Nanobody substitutions against an SMI1-KNR4 protein

The target is the SMI1-KNR4 cell-wall protein from Burkholderiales.

Target sequence: MYDDLLPLKTPEKLLGNLKPVDAADLRRKHADLPDDYVSFLSRIGAGTIGRSQYSLYTGLVEPGFVYGDVPPQLAGVLLFGDDFQGFNAGFRTKTWEVVEIDPLDRRVHVAAPSFEAFIRNTIKNLL

Starting nanobody, numbered sequentially along the chain: DVQLVESGGGLVQPGGSLRLSCAASESIRRIYYLAWYRQGPGEQRELVAVITINGNANYADSVKGRFTISRDNAKNMVYLLMSNLRPEDTAVYYCNRLLGGPWGQGTQVTVSS

The predicted pose of the binder on its target:
């Protein structure tokens, strides 16, 4: 999975700063993580994509650390990244679809049906 | 990647205070989330506090009301003001981006009578 992205991991390429994350560590914290998310973090990595274009976290963070009071539309959401402009992305843990949160009004939009769809589109748009 | 170097740790009595500093090698102005973590003896590293680019801060329950995170974007500094310290706060403290890498050496805080 993701072997086609390995050419982008060379120094100075889009994914060159990403560092692999231990899959066992990820699943220890959240046993039901989607395989496409775990595979990306373990094979490609986490960190900064491009020159401050996307921040992919080494795991998931509860919205309370980001927003304080968690509004009802964020119930069951765990965050995996941001675009350096306050738009967080995360999972709805009931479906594991990817959502984005608008920093201005905390509106939640489905951004992709899966992490793989989300991250491949993000990478494509940054090339 | 920005390099972050922690300092300001030390030995302190229970109820005491310390201010930790974190110096960045590059501008932090565009880094939306900065954080402090700690790792106690035999424990895993845990998130302690997060601060946004706009100065909004959130804390782990174990330190809420006692610790204050701040950032100075002009000086490329992140701080952790720790008050009313307890023996359970003994740990190596690390500064980083929210769930980023790589880690610095950290700064040791020891709370002992």
């Amino acid at each position: 999975m993701y072997d086609d992205l390995l050419p982008l991991k060379t120094p100075e390429k889009l994914l060159g700063n990403l560092k692999p994350v231990d899959a066992a560590d990820l699943r220890r914290k959240h046993a039901d993580l989607p395989d496409d998310y775990v595979s990306f973090l373990s094979r490609i990595g986490a960190g900064t994509i491009g020159r401050s274009q996307y921040s992919l976290y080494t795991g998931l963070v509860e919205p309370g650390f980001v927003y304080g009071d968690v509004p009802p539309q964020l119930a069951g959401v765990l965050l995996f990244g941001d675009d350096f402009q306050g738009f967080n992305a995360g999972f709805r843990t009931k479906t594991w679809e990817v959502v984005e949160i608008d920093p201005l009004d905390r509106r939640v939009h489905v951004a992709a049906p899966s992490f793989e769809a989300f991250i491949r589109n993000t990478i494509k748009n940054l090339l | 990647d920005v390099q972050l170097v922690e300092s300001g740790g030390g030995l302190v009595q229970p109820g005491g205070s310390l201010r930790l500093s974190c110096a960045a090698s590059e501008s932090i102005r565009r880094i939306y989330y900065l954080a402090w973590y700690r790792q106690g003896p035999g424990e895993q590293r845990e998130l302690v506090a997060v601060i946004t680019i706009n100065g909004n801060a959130n804390y782990a329950d174990s330190v809420k009301g006692r610790f204050t995170i701040s950032r100075d974007n002009a000086k490329n500094m992140v701080y952790l003001l720790m008050s009313n310290l307890r023996p359970e706060d003994t740990a190596v403290y690390y500064c980083n981006r929210l769930l980023g890498g790589p880690w610095g050496q950290g700064t040791q805080v020891t709370v002992s009578s």

All structures and binding changes here are computed rather than measured, and reflect how a structure prediction model rates each mutant's interface.

Mutant 1. Leucine in place of Gly100, in the binder's CDR3, is predicted to weaken binding. The glycine only grazes target Thr58, and with leucine the binder cannot be placed reliably. The loop may need glycine's small size or its unusual backbone freedom. The starting sequence remains the working design.

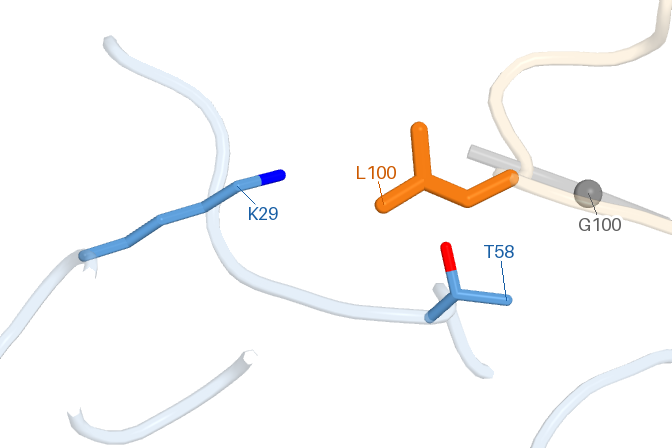
Leucine (orange) in place of Gly100 (gray), laid onto the earlier design's pose, with target Lys29 and Thr58 in blue. Dashes in these pictures mark polar contacts in a single prediction; only those that persist from model to model count as bonds in the text.

Mutant 2. With glutamine in place of Tyr33 in CDR1, predicted affinity falls sharply. The tyrosine lies against target Val66, Asp82 and Asn88 and hydrogen bonds to Asn88, whereas the mutant has no dependable bound arrangement. Glutamine can form hydrogen bonds too, but probably lacks the reach and broad face needed here.

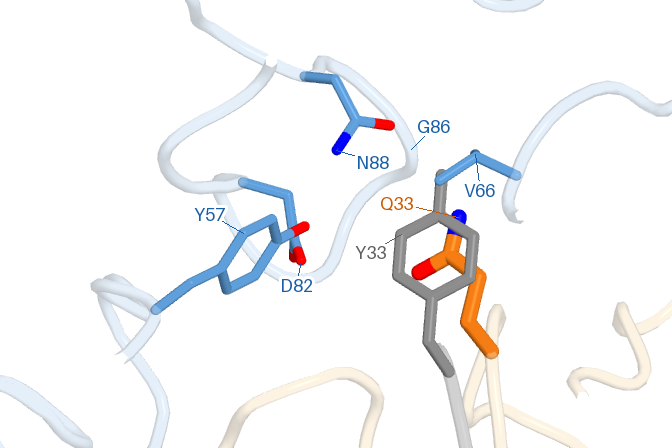
Glutamine in place of Tyr33, with target Val66, Asp82 and Asn88.

Mutant 3. Arginine in place of Leu99 in CDR3 is predicted to impair binding severely. The leucine rests on target Tyr57, Gly59, Leu60 and Val61, while its backbone hydrogen bonds to that of target Thr58. With arginine the docking becomes uncertain, perhaps because a long, charged side chain is hard to accommodate on this largely nonpolar patch.

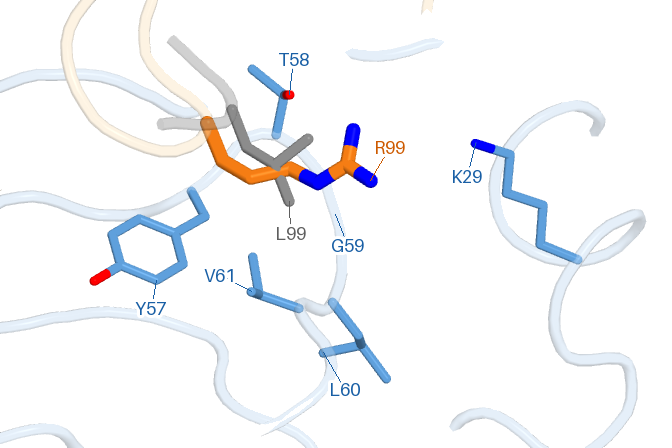
Arginine in place of Leu99, with target Lys29 and the stretch from Tyr57 to Val61.

Mutant 4. Histidine in place of Leu99 is predicted to weaken binding greatly. No trustworthy complex emerges to show what becomes of leucine's packing or the backbone bond to target Thr58. A rigid, polar ring may fit poorly where the two main chains come so close.

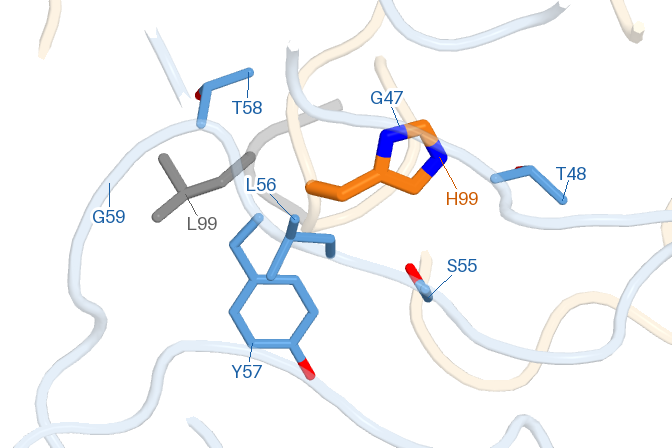
Histidine in place of Leu99, with target Thr48, Ser55, Tyr57 and Thr58.

Mutant 5. Glutamine in place of Leu99 leaves predicted affinity about the same. On the target, glutamine gives up the packing against Gly59 and Leu60 but still meets Tyr57 and Val61, keeps the main-chain pairing with Thr58, and hydrogen bonds to that residue through its side chain. This suggests that a polar residue is acceptable if the backbone pairing survives. The working design keeps leucine.

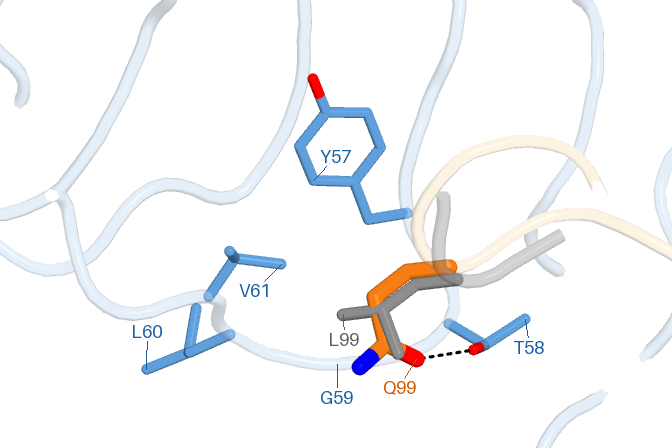
Glutamine in place of Leu99, beside target Tyr57, Thr58 and Val61.

Mutant 6. Asparagine in place of Tyr33 in CDR1 brings a large fall in predicted affinity. The model no longer settles on a binding position. Asparagine is shorter even than glutamine, and presumably cannot span target Val66, Asp82 and Asn88 as tyrosine does.

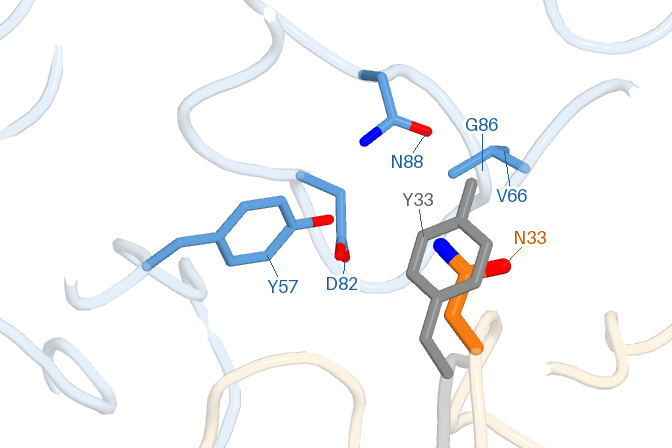
Asparagine in place of Tyr33, with target Val66, Asp82 and Asn88.

Mutant 7. Isoleucine in place of Tyr33 is predicted to impair binding heavily. The complex is too uncertain for new contacts to be read. Isoleucine could in principle suit target Val66, but it has neither a flat ring nor a polar group for target Asn88, so hydrophobicity alone seems insufficient.

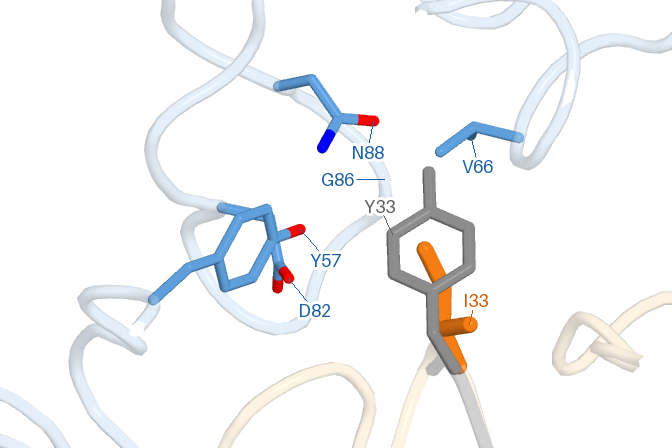
Isoleucine in place of Tyr33, with target Tyr57, Val66, Asp82 and Asn88.

Mutant 8. With valine in place of Tyr32, also in CDR1, predicted affinity falls steeply. This tyrosine covers target Gln85 and Gly86, and the valine mutant has no well-defined placement. A glycine leaves the target backbone exposed for a ring to lie on, and a short, branched side chain is probably a poor replacement.

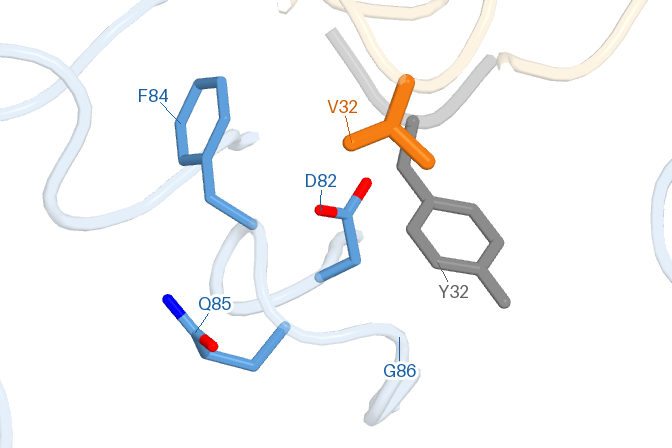
Valine in place of Tyr32, with target Asp82, Phe84, Gln85 and Gly86.

Mutant 9. Alanine in place of Thr52 in CDR2 is predicted to strengthen binding. Threonine only brushes target Val66 and alanine makes no consistent contact, so the contacts do not explain the gain. One possibility is that a smaller side chain lets neighboring residues settle more easily. Ala52 is carried into the working design.

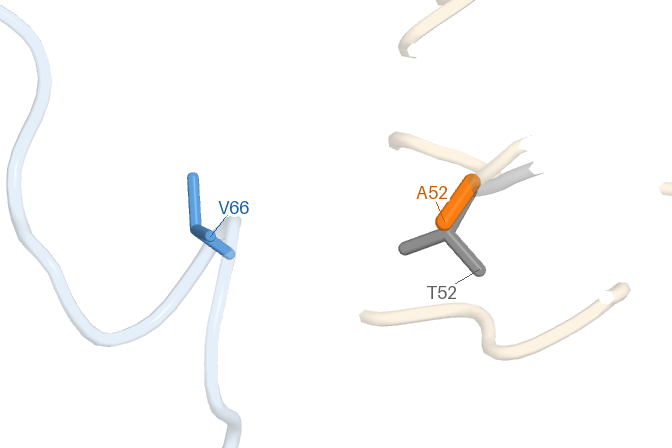
Alanine in place of Thr52, with target Val66.

Mutant 10. Phenylalanine in place of Tyr33 is predicted to weaken binding drastically. The ring remains and only the hydroxyl goes, yet the binder's position becomes unreliable. This points to the hydrogen bond with target Asn88 as important. Together with the glutamine, asparagine and isoleucine mutants, it suggests that the site needs a polar tip held out on a rigid ring.

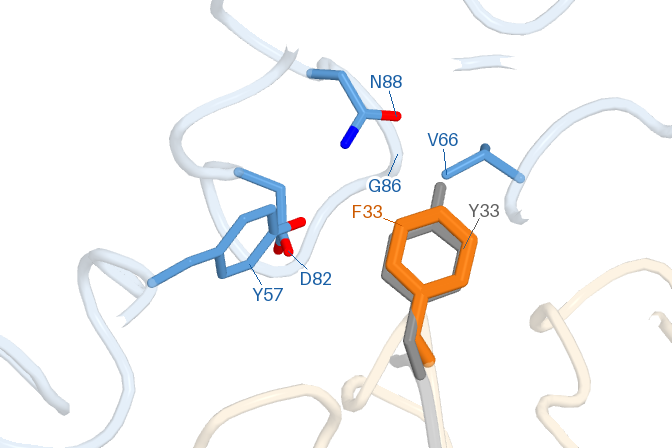
Phenylalanine in place of Tyr33, with target Val66, Asp82 and Asn88.

Mutant 11. With lysine in place of Arg97 in CDR3, predicted affinity falls. Both residues are positively charged and both hydrogen bond to target Thr48, so the contacts leave the loss unexplained. Arginine's flat guanidinium group may offer better geometry or more surface than lysine's single amine.

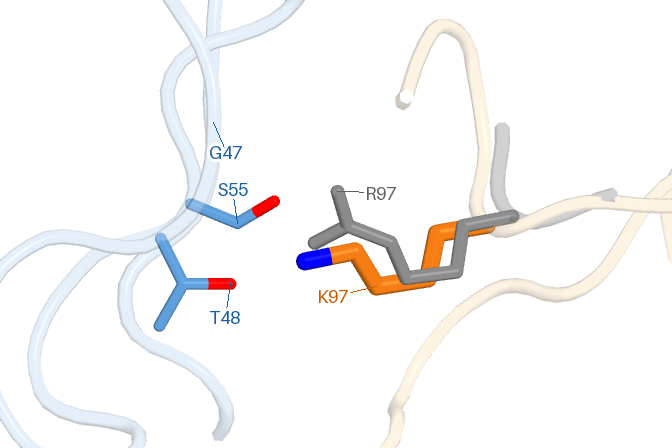
Lysine in place of Arg97, near target Gly47, Thr48 and Ser55.

Mutant 12. Glutamate in place of Tyr32 in CDR1 is predicted to impair binding. Packing against target Gln85 and Gly86 gives way to glancing contact with target Asp82, Phe84 and Gly86. As with valine, losing the ring is a likely cause, and a negative charge near Asp82 may also be unfavorable.

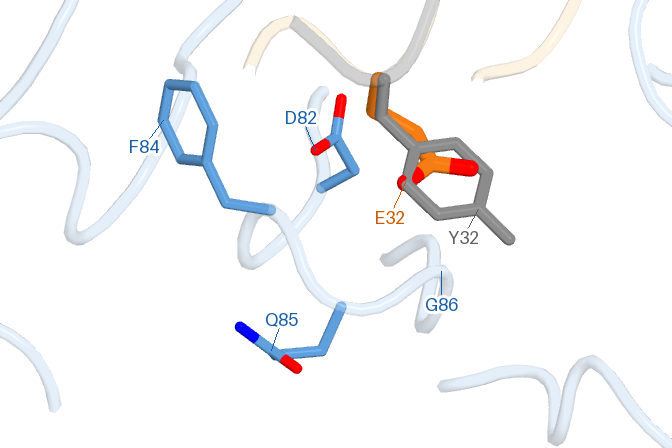
Glutamate in place of Tyr32, with target Asp82, Phe84, Gln85 and Gly86.

Mutant 13. Isoleucine in place of Val50 in CDR2 is predicted to weaken binding. Valine sits against target Phe65, whereas isoleucine meets target Val66 instead. Binder Asn58 and Ala60 also lose their packing on Phe65, and Asn58 loses its hydrogen bond to that residue's backbone. In this design, the extra carbon appears to disturb the whole cluster around the ring.

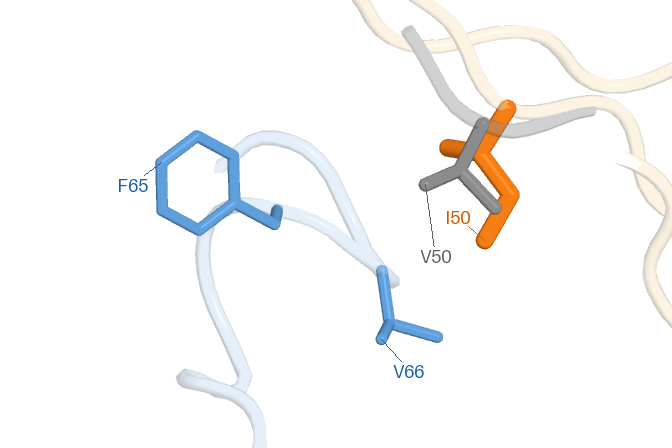
Isoleucine in place of Val50, beside target Phe65 and Val66.

Mutant 14. With threonine in place of Val50, predicted affinity falls. Threonine stays against target Phe65 and adds a hydrogen bond to its backbone, while binder Tyr32 gains contact with target Phe84. However, binder Asn58 loses its own bond to the Phe65 backbone. One hydrogen bond has thus replaced another, which may not repay the cost of taking a hydroxyl out of water.

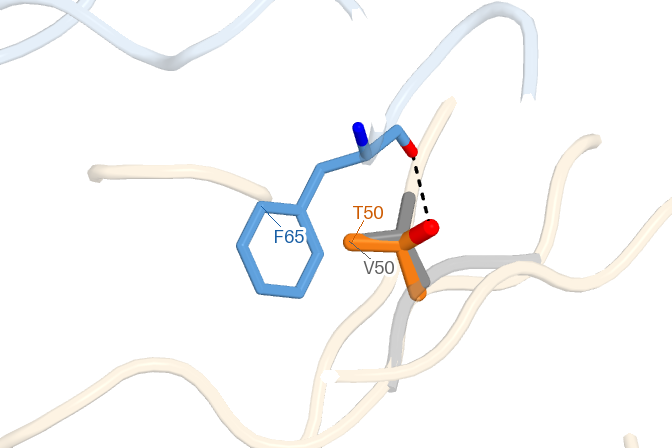
Threonine in place of Val50, beside target Phe65.

Mutant 15. Isoleucine in place of Gly101 in CDR3 is predicted to improve binding. Glycine has no lasting contact with the target, but isoleucine reaches target Lys19 and Thr58. Both polar residues have hydrocarbon portions, and covering these plausibly extends the interface. The working design now carries Ala52 and Ile101.

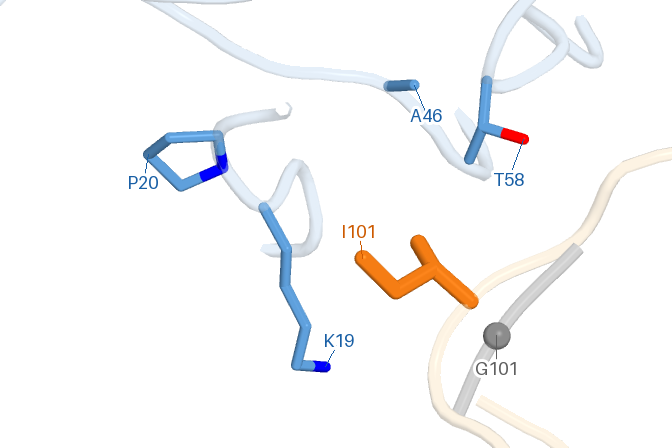
Isoleucine in place of Gly101, with target Lys19, Pro20, Ala46 and Thr58.

Mutant 16. Valine in place of Gly100 in CDR3 makes predicted affinity fall sharply. A faint contact with target Thr58 is exchanged for faint ones with target Gly47 and Ser55. Elsewhere, binder Leu99 leaves target Leu60, and the working design's salt bridge between binder Asp1 and target Lys19 disappears. Taken with the leucine mutant, this suggests that a bulky side chain here distorts the loop.

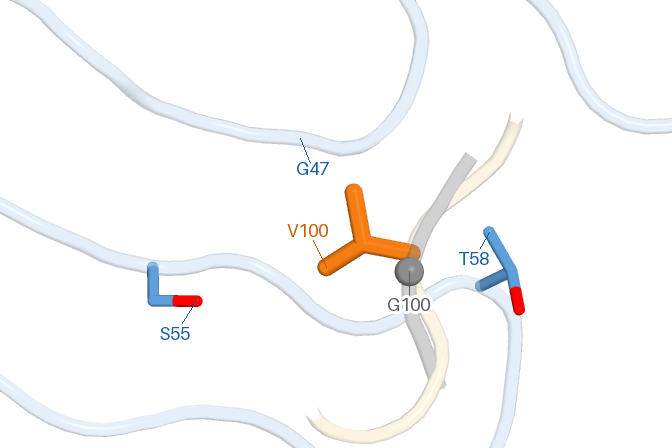
Valine in place of Gly100, with target Gly47, Ser55 and Thr58.

Mutant 17. Isoleucine in place of Val50, now alongside Ile101, leaves predicted affinity essentially unchanged. This time isoleucine touches both Phe65 and Val66 of the target. Binder Asn58 again loses its packing and hydrogen bond with Phe65, and the salt bridge from binder Asp1 to target Lys19 is lost. Keeping more contact with Phe65 may explain the milder outcome, a reminder that a substitution's effect can depend on its background. The working design retains valine.

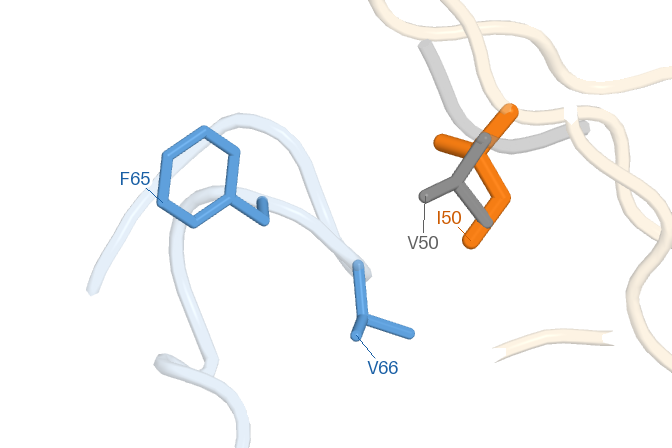
Isoleucine in place of Val50 in the design carrying Ile101, with target Phe65 and Val66.

Mutant 18. With glycine in place of Leu99 in CDR3, predicted affinity rises. Leucine's packing on target Tyr57, Gly59, Leu60 and Val61 is gone, leaving only the main-chain pairing with target Thr58, so the contacts here do not account for the gain. Glycine may let the loop lie more comfortably against the target. A position that works mainly through its backbone could also tolerate flexible, neutral glutamine while being disrupted by the larger arginine or rigid histidine. Gly99 joins the working design.

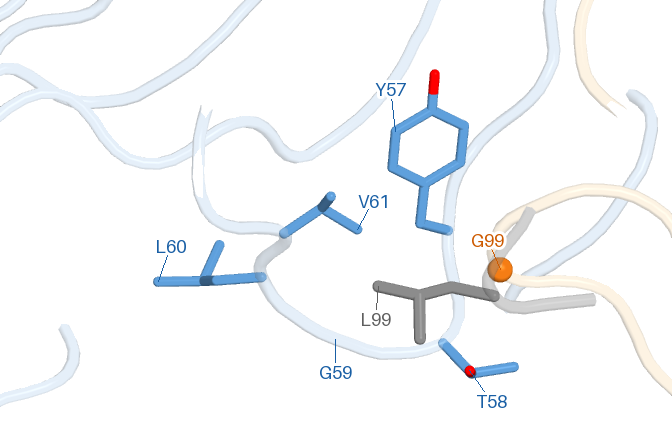
Glycine in place of Leu99, with the target stretch from Tyr57 to Val61.

The best design overall has alanine in place of Thr52, glycine in place of Leu99 and isoleucine in place of Gly101. Its predicted affinity is far above that of the starting nanobody, and its interface is modelled with confidence.

Final sequence: DVQLVESGGGLVQPGGSLRLSCAASESIRRIYYLAWYRQGPGEQRELVAVIAINGNANYADSVKGRFTISRDNAKNMVYLLMSNLRPEDTAVYYCNRLGGIPWGQGTQVTVSS

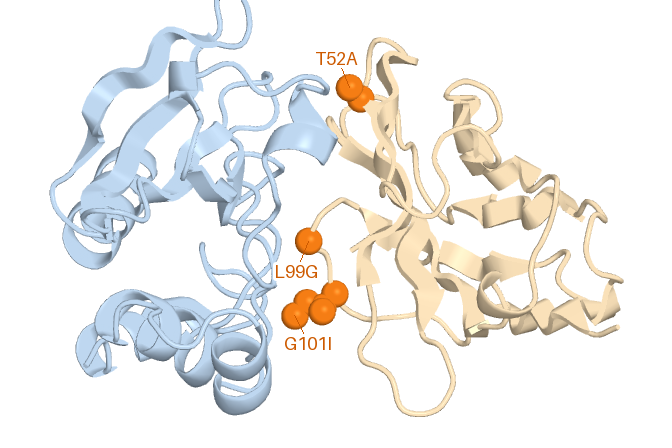
The whole final complex, with the target pale blue, the binder pale orange and the substituted residues Ala52, Gly99 and Ile101 as orange spheres.

Against this target, the predictions favor two tyrosines in CDR1. Binder Tyr33 lies across target Val66, Asp82 and Asn88 and appears to need its hydroxyl, since every replacement tried, even phenylalanine, greatly weakens predicted binding. Binder Tyr32 covers target Phe84, Gln85 and Gly86 in the final design, and its ring is preferred to a short branched or acidic side chain.

Target Phe65 is surrounded by binder Leu47, Val50, Asn58 and Ala60, with Asn58 hydrogen bonding to the backbone of target Phe65 and Val66. Compact, nonpolar valine is favored at position 50, where both isoleucine and threonine cost the bond from Asn58 to Phe65 and bring no predicted gain. At nearby binder position 52, alanine is preferred to threonine.

In CDR3, the predictions favor arginine over lysine at position 97, facing target Thr48 and Phe84. Binder Leu98, which is not varied, rests on target Tyr57 and Val61. Of the residues tried, glycine does best at position 99, where the backbone pairs with target Thr58, and at position 100. Hydrophobic bulk is favored at position 101, where isoleucine meets target Lys19 and Thr58. The substitutions to avoid in this loop include arginine or histidine at 99 and leucine or valine at 100.